# A nanobody on the helices of a MerR-family regulator

An arginine stands out on the helical face of this target, a MerR-family transcriptional regulator from Actinomycetota. The starting nanobody uses it in two ways, pairing an aspartate with its charged tip and packing hydrophobic side chains against it. All structures and binding outcomes here are computed predictions, with no experiment behind them.

The target, possibly one domain of the protein: MSTDPLHPLDDPDHPVLTMSQAAELLGVQAAFLRSLDSGGVLSPHRSPGGHRRYSRAQLRIAARVRVLLDDGHPLSSAQVIVQLQDDLADAVADADAARQELRDHDSRSA

The starting nanobody: QVQLVETGGGLVQPGGSLRLSCTASGFSVEFLDMTWYRQAPGKQRELVAVIEIPRDRTNYTDSVRGRFTISRDNTKNMVYLQMNSLKPEDTAVYYCNVRFGGSWGQGTQVTVSS

Predicted starting complex, target first:
């Protein structure tokens, strides 16, 4: 078990940002963020008081969706494109890790 | 409104250096993978460099690796391309963009000539 977890503020998945803070960081209106929540693109955590809290990872998703909408894609297509981009990145990372494991194995066998 | 403004291009001798700047407005570069592309006359636009969040991992096309460096300044909402050891083959209009973005700025001309 790892004994060095990320601090909450350093964790990109930690939902610390209010809607106002998220909107300011992204350069969007709060209404845009509400539309992504309503559309099922984001599922922000709710504080004990019922207020939306956003993670930095969710802000990245919102920013990427915003760019695709500005390029003329409908929301449903933008969501699929973002998911495909992430799937491709994961596949490339997996391939790179597999190549490194193979090189490391060959070196140990020598 | 998403806008990208490239500056810093110019005429330089082979072996010289230039630093290109990209000022973004209407979005925050902090939350997006950012790229530089270039287009030489009569050629397709080609990817030059990418910087990926969250750890700012960089990657480059083979012809510029070791000579060019992409970076960003989130507080100024800017992206940079430091170009060293320039060659005539680097002559092109350079564009910054969001990775996979479809909107382009005017670009900045880099000309490497003796």
């Amino acid at each position: 078990m790892s004994t060095d977890p990320l601090h909450p503020l350093d964790d990109p998945d930690h939902p610390v940002l209010t809607m106002s803070q998220a909107a300011e960081l992204l350069g969007v209106q709060a209404a845009f963020l509400r539309s992504l929540d309503s559309g099922g693109v984001l599922s922000p955590h709710r504080s004990p008081g019922g207020h939306r809290r956003y993670s930095r990872a969710q802000l990245r998703i919102a920013a990427r969706v915003r760019v695709l909408l500005d390029d003329g894609h409908p929301l449903s297509s933008a969501q699929v494109i973002v998911q495909l981009q992430d799937d491709l990145a994961d596949a490339v990372a997996d391939a790179d890790a597999a190549r490194q494991e193979l090189r490391d194995h060959d070196s140990r066998s020598a | 409104q998403v806008q990208l403004v490239e500056t810093g291009g110019g005429l330089v001798q082979p072996g010289g250096s230039l630093r290109l700047s990209c000022t973004a407005s209407g979005f925050s570069v902090e939350f997006l993978d950012m790229t530089w592309y270039r287009q030489a006359p009569g050629k397709q636009r080609e990817l030059v460099a990418v910087i990926e969040i969250p750890r700012d991992r960089t990657n480059y096309t083979d012809s510029v690796r070791g000579r060019f460096t992409i970076s960003r300044d989130n507080t100024k909402n800017m992206v940079y391309l430091q170009m060293n050891s320039l060659k005539p083959e680097d002559t092109a209009v350079y564009y910054c963009n969001v990775r996979f973005g479809g909107s382009w700025g005017q670009g900045t001309q880099v000309t490497v000539s003796s």

Numbering runs sequentially along each chain, without an antibody scheme. The arginine is the target's Arg60, and the site extends from its Leu25 and Leu26 across Arg56 to Asp71, and out to Gln85. Each round makes two swaps in the working design, the best nanobody so far, and is judged against it.

## The face around Arg60 and the CDR3 edge

Round 1 models p.Glu30Tyr in CDR1 with p.Phe100Lys in CDR3, and the pair appears to impair binding severely. No reliable pose emerges. Glu30 forms a salt bridge with the target's Arg56, which a neutral tyrosine cannot reproduce, whereas Phe100 only grazes the target's Asp71 and Gln85. The lost charge pair is a plausible cause, though the lysine may contribute.

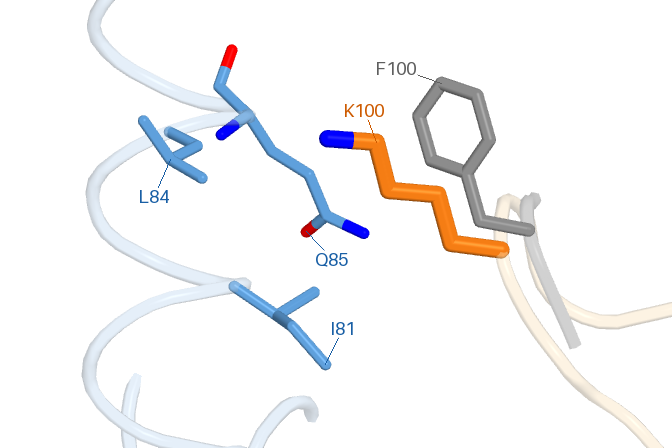
The p.Phe100Lys swap, overlaid on the earlier pose near target Ile81, Leu84 and Gln85, with the old side chain gray, the new one orange and target residues blue. Dashes in these pictures mark polar contacts in a single prediction; a bond that most other predictions lack is treated as absent in the text.

In round 2, after p.Phe31Arg and p.Phe100His, predicted binding deteriorates sharply. The variant cannot be placed with confidence. Phe31 of CDR1 sits among the target's Leu25, Leu26, Leu59, Arg56 and Arg60. An arginine there would bring positive charge into a greasy pocket already flanked by it, which probably matters more than the peripheral histidine.

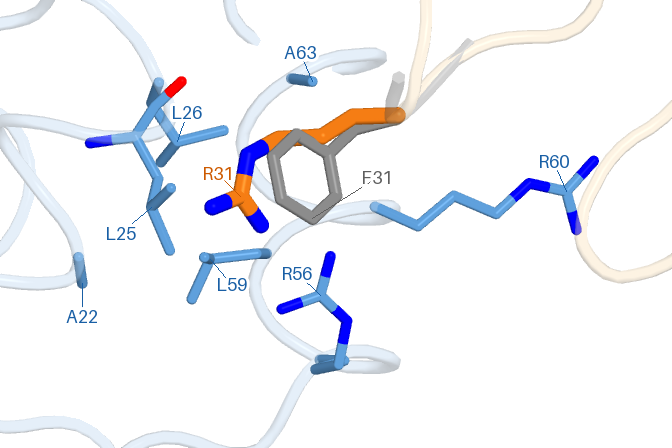
The p.Phe31Arg swap, overlaid on the earlier pose among target Leu25, Leu26, Arg56, Leu59 and Arg60.

The modeled effect of p.Leu32Ser with p.Phe100Ser, in round 3, is detrimental. Again the pose is uncertain. Leu32 of CDR1 covers the target's Ala63, Arg64 and Val67, and a small polar serine would likely leave that surface bare. The second serine also removes hydrophobic bulk, so the blame may be shared.

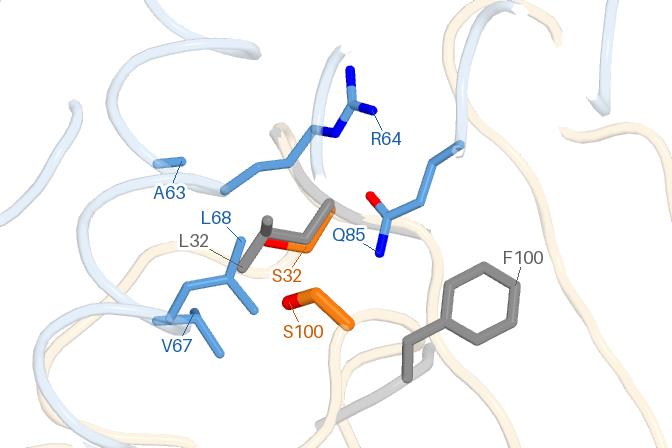
The p.Leu32Ser and p.Phe100Ser swaps, overlaid on the earlier pose near target Ala63, Arg64, Val67 and Gln85.

Round 4 brings p.Asp33Glu in CDR1 and p.Ser103Gly in CDR3, which are predicted to weaken binding. Asp33 pairs with the target's Arg60, but glutamate, with the same charge and one more methylene, finds no stable partner. Gly103 gives up the serine's faint contact with the target's Asp71. The salt bridge may need the shorter reach, or the glycine may loosen CDR3. The starting nanobody remains the working design.

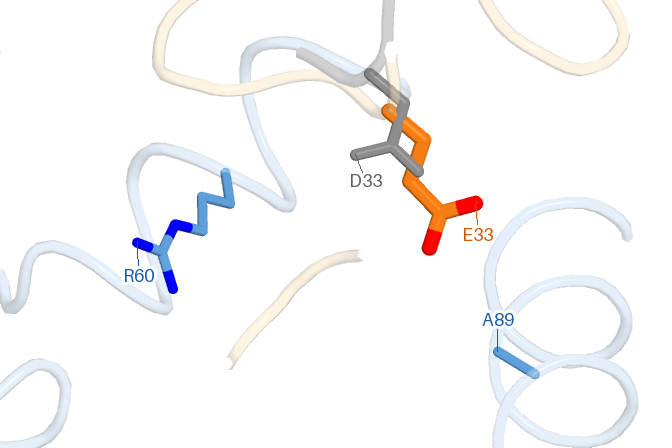
The p.Asp33Glu swap, with target Arg60 and Ala89.

## The stretch from Leu26 to Asp71

With p.Phe27His in CDR1 and p.Gly101Ser in CDR3, round 5 improves predicted binding. Phe27 merely brushes the target's Leu26, while His27 lies against the target's Arg66 and Val67 and hydrogen-bonds to its Asp70. Ser101 turns the glycine's glancing contact into a hydrogen bond with the target's Asp71. Both swaps offer a donor to an acidic patch, so either could account for the gain. Both enter the working design.

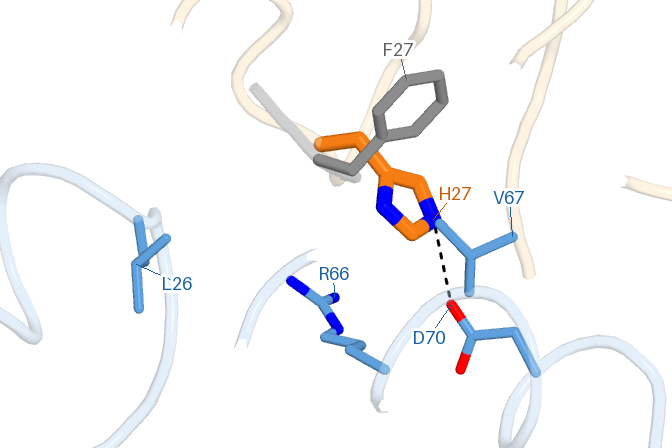
The p.Phe27His swap, with target Leu26, Arg66, Val67 and Asp70.

In round 6, the computed effect of p.Phe31Asn with p.Val98Phe is strongly detrimental. No dependable pose is found. Asparagine is a small, polar substitute for the ring that packs among the target's leucines. In CDR3, Val98 rests on the target's Val67, where a phenylalanine may be too large. Either could upset the interface.

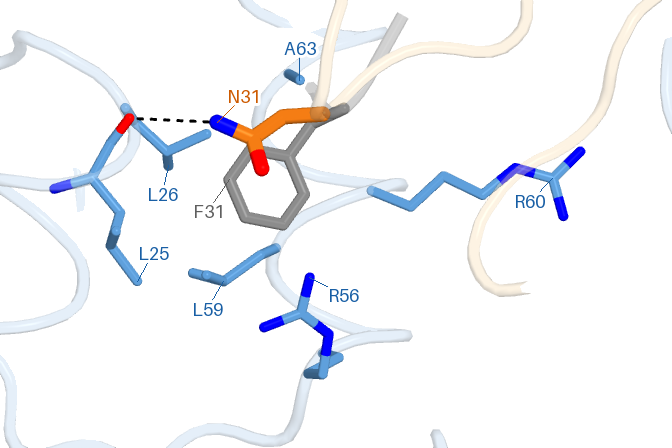
The p.Phe31Asn swap, among target Leu25, Leu26, Arg56, Leu59 and Arg60.

Round 7 models two CDR1 swaps, p.Gly26Asn and p.Ser28Ile, and they appear to enhance binding. Ser28 hydrogen-bonds to the backbone of the target's Leu25 and packs on its Leu26. Ile28 gives up that bond but spans the target's Leu26, Ala63 and Arg66. The binder's Asn26 loses the glycine's backbone bond to Arg66 and only skims the target.

Elsewhere, the binder's His27 lets go of the target's Arg66, Val67 and Asp70, while Pro54 of CDR2 settles on Arg60. Broader nonpolar packing may outweigh the lost hydrogen bonds, although neither swap is tested alone. Both are carried forward.

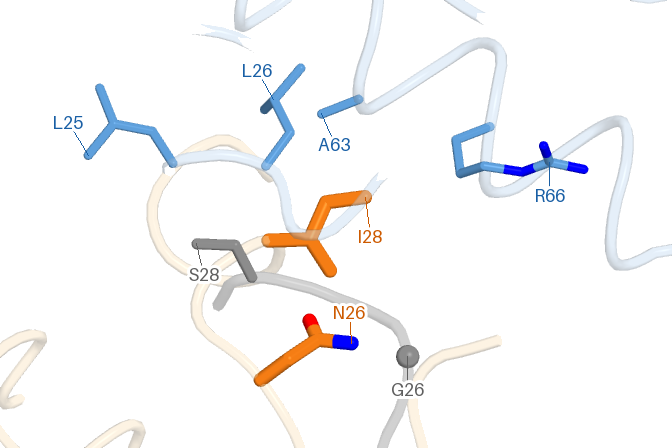
The p.Ser28Ile and p.Gly26Asn swaps, with target Leu25, Leu26, Ala63 and Arg66.

After p.His27Tyr and p.Val98Leu in round 8, predicted binding deteriorates. His27 by now scarcely meets the target's Leu25, whereas Tyr27 packs on the target's Arg66, Val67 and Asp70 and hydrogen-bonds to that aspartate. The binder's Asn26 also gains a backbone bond to Arg66. However, Ile28 comes off the target's Ala63 and Arg66, and the framework's Gln1 leaves Asp70. Leu98 touches the target's Val67 just as valine does. Positions 27 and 28 seem to compete for the same surface.

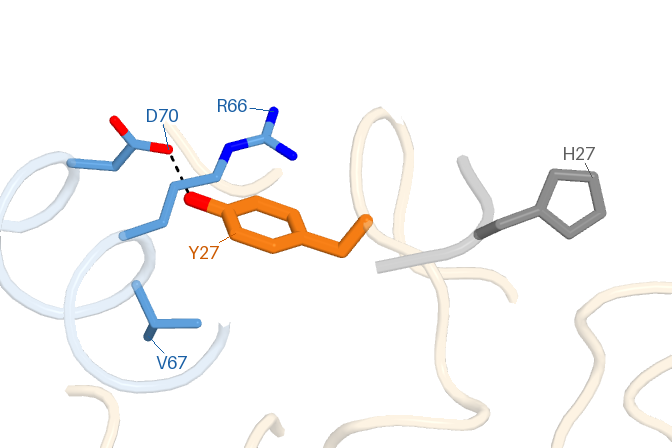
The p.His27Tyr swap beside target Arg66, Val67 and Asp70, with the earlier binder overlaid on the new pose.

## The rim, from Gln85 back to CDR2

The predicted effect of round 9, p.Pro54Glu in CDR2 with p.Phe100Tyr, is neutral. Pro54 packs on the target's Arg60, and Glu54 makes no lasting contact despite its complementary charge. Phe100 now rests against the target's Gln85, and tyrosine does the same. The proline's contact looks dispensable, unless the tyrosine offsets its loss. Neither swap is kept.

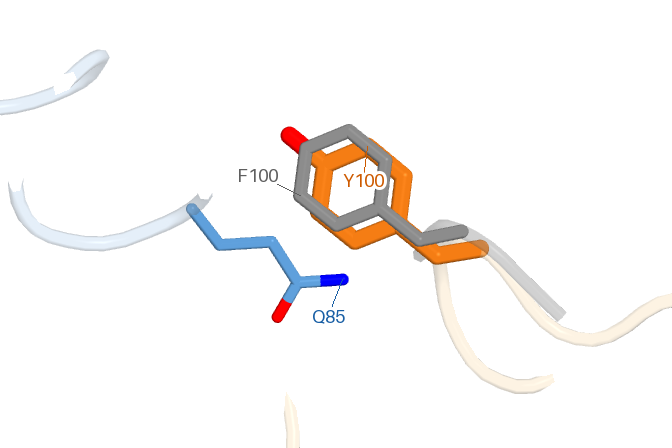
The p.Phe100Tyr swap, beside target Gln85.

Round 10 models p.Ile28Ser with p.Phe100Tyr, which appears to leave binding about unchanged. Serine surrenders the target's Ala63 and Arg66 but keeps Leu26 and recovers the bond to the Leu25 backbone. The binder's Asn26 and His27 engage the target's Arg66, its Val2 reaches Val67, and its Gln1 leaves Asp70. Tyr100 stays on the target's Gln85. CDR1 evidently has another workable arrangement, but the working design keeps Ile28.

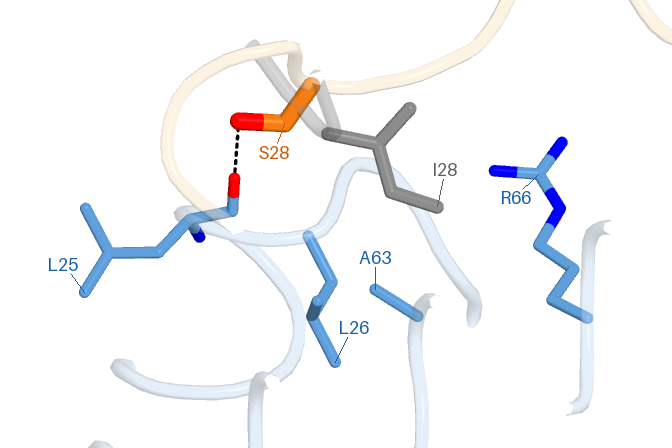
The p.Ile28Ser swap, with target Leu25, Leu26, Ala63 and Arg66.

With p.His27Tyr and p.Phe100Leu in round 11, computed binding remains comparable. Tyr27 again reaches the target's Arg66, Val67 and Asp70, with the same gain at the binder's Asn26 and the same losses at Ile28 and Gln1. Leu100 still packs on the target's Gln85, so that contact needs no aromatic ring. The contrast with round 8 hints that Leu98 is the liability there, though Leu100 could be compensating here. The working design stays as it is.

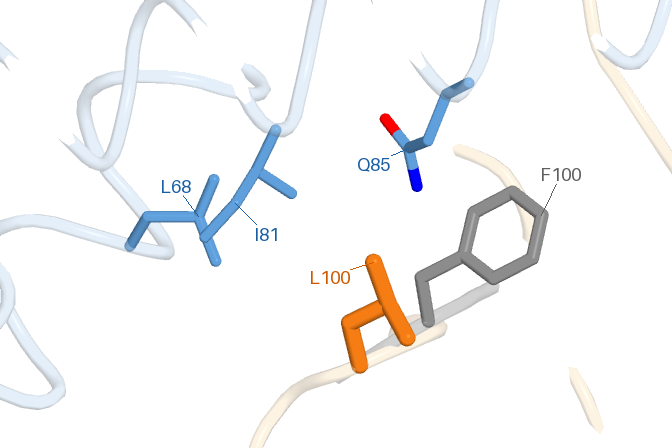
The p.Phe100Leu swap, with target Leu68, Ile81 and Gln85.

In round 12, the modeled effect of p.Leu32Phe with p.Ser103Ala is severely detrimental. The variant has no trustworthy pose. Phenylalanine keeps position 32 hydrophobic but may not fit where leucine lies on the target's Ala63, Arg64 and Val67. Alanine also removes the hydroxyl of Ser103, a residue that by now hydrogen-bonds to the target's Asp71. The two effects cannot be separated.

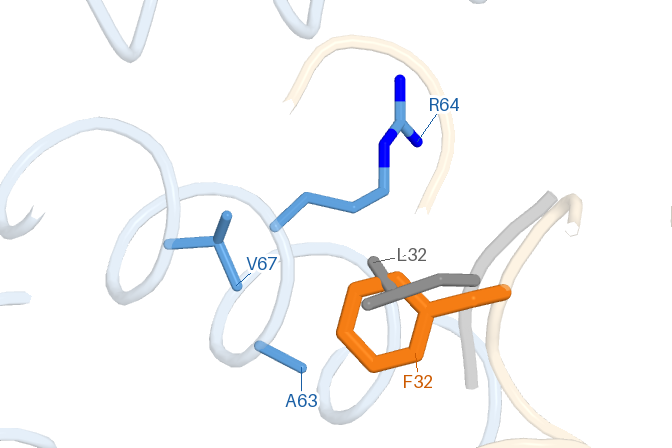
The p.Leu32Phe swap, with target Ala63, Arg64 and Val67.

Round 13 models p.Ile53Val in CDR2 with p.Phe100Tyr, and the pair appears to enhance binding. Val53 packs on the target's Arg60 and Tyr100 on its Gln85, just like their predecessors, so the contacts do not explain the gain. Tyrosine's earlier appearances in neutral rounds point tentatively to the smaller valine, but neither swap is isolated. Both join the working design.

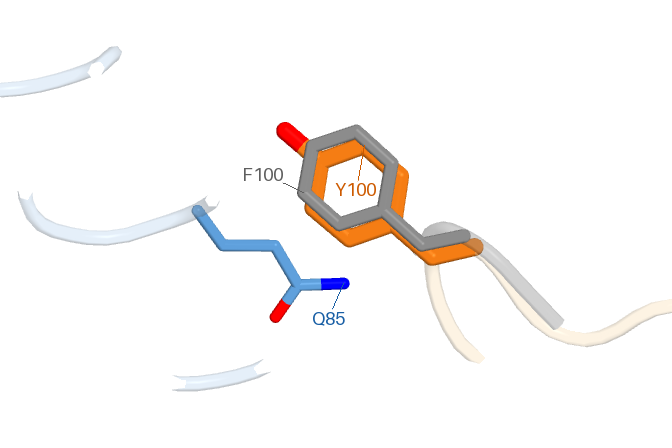
The p.Phe100Tyr swap, next to target Gln85.

## The hydrophobic surface around Ala63

After p.Ile28Leu and p.Leu32Ser in round 14, predicted binding falls steeply. Leu28 keeps the target's Ala63 but loses its Leu26 and Arg66. Ser32 hardly reaches Ala63 and abandons the target's Arg64 and Val67. Both swaps thin the central packing, and this second setback involving Ser32 supports the idea that position 32 needs a substantial nonpolar side chain.

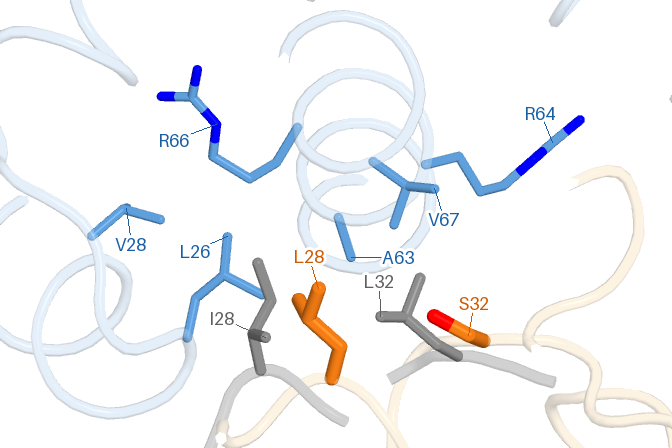
The p.Ile28Leu and p.Leu32Ser swaps, with target Leu26, Ala63, Arg64, Arg66 and Val67.

The computed effect of p.Ile28Phe with p.Gly102Tyr, in round 15, is heavily detrimental. Phe28 keeps the isoleucine's partners and adds the target's Val67, while Tyr102 in CDR3 retains the backbone bond to the target's Asp71. The contacts give no reason for the drop. Crowding by either ring, or strain from replacing a flexible glycine, is possible.

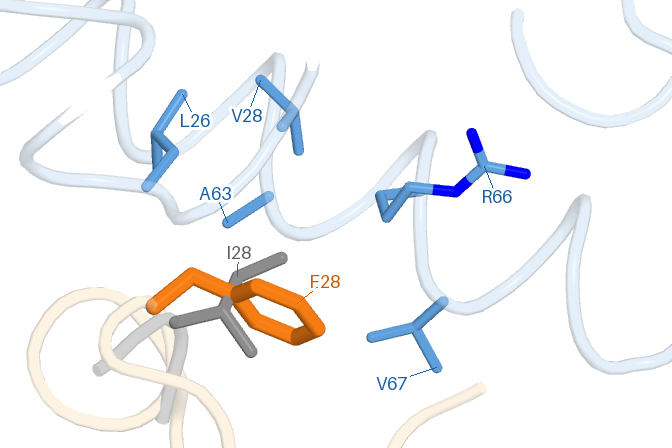
The p.Ile28Phe swap, with target Leu26, Ala63, Arg66 and Val67.

Round 16 models p.Phe31Leu with p.Tyr100Thr, which appears to impair binding greatly. Leu31 holds the target's Leu25, Leu59 and Arg60 and gains Ala63, but loses its Leu26 and Arg56. The binder's His27 picks up the target's Leu25, while Thr100 only brushes Asp71 and Gln85. Hydrophobicity alone may not be enough at position 31, although the shorter threonine could also be costly.

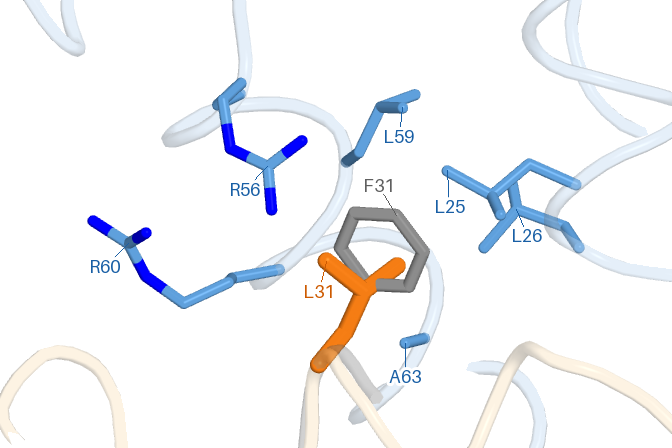
The p.Phe31Leu swap, among target Leu25, Leu26, Arg56, Leu59, Arg60 and Ala63.

## What this surface asks of a binder

The best design overall comes from round 13 and carries p.Gly26Asn, p.Phe27His, p.Ser28Ile, p.Ile53Val, p.Phe100Tyr and p.Gly101Ser. Its modeled interface is confident, and its predicted binding is far better than at the start.

Its sequence: QVQLVETGGGLVQPGGSLRLSCTASNHIVEFLDMTWYRQAPGKQRELVAVIEVPRDRTNYTDSVRGRFTISRDNTKNMVYLQMNSLKPEDTAVYYCNVRYSGSWGQGTQVTVSS

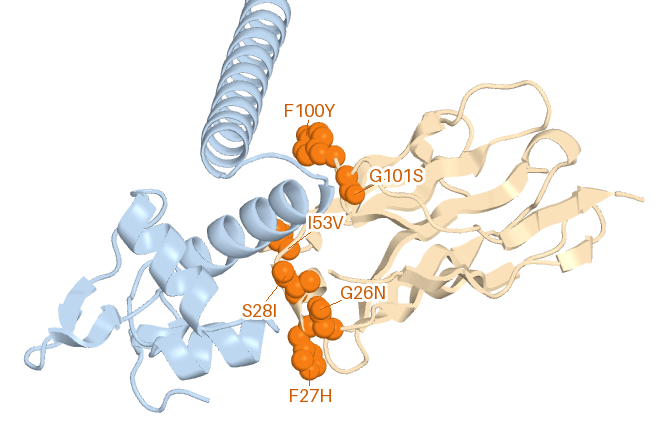
The whole final complex, target pale blue and nanobody pale orange, with side chains that differ from the start as orange spheres.

The predictions favor a hydrophobic CDR1 core, with Phe31 in the pocket between the target's leucines and arginines, and Leu32 over its Ala63, Arg64 and Val67. Ile28 extends that core, though serine is workable. Compact valines suit binder positions 53 and 98, against the target's Arg60 and Val67.

Around the core, they favor Glu30 opposite the target's Arg56, and Ser101, the Gly102 backbone and Ser103 hydrogen-bonding to its Asp71. Position 100 accepts tyrosine, phenylalanine or leucine against the target's Gln85. Asp33 stays, although its salt bridge to Arg60 is absent from the final model.

Since swaps always come in pairs, the cautions are inferences. The predictions argue against replacing Phe31 or Leu32, removing the charge at binder position 30, shrinking position 100 to a small polar residue, and putting bulky rings at 28, 98 or 102.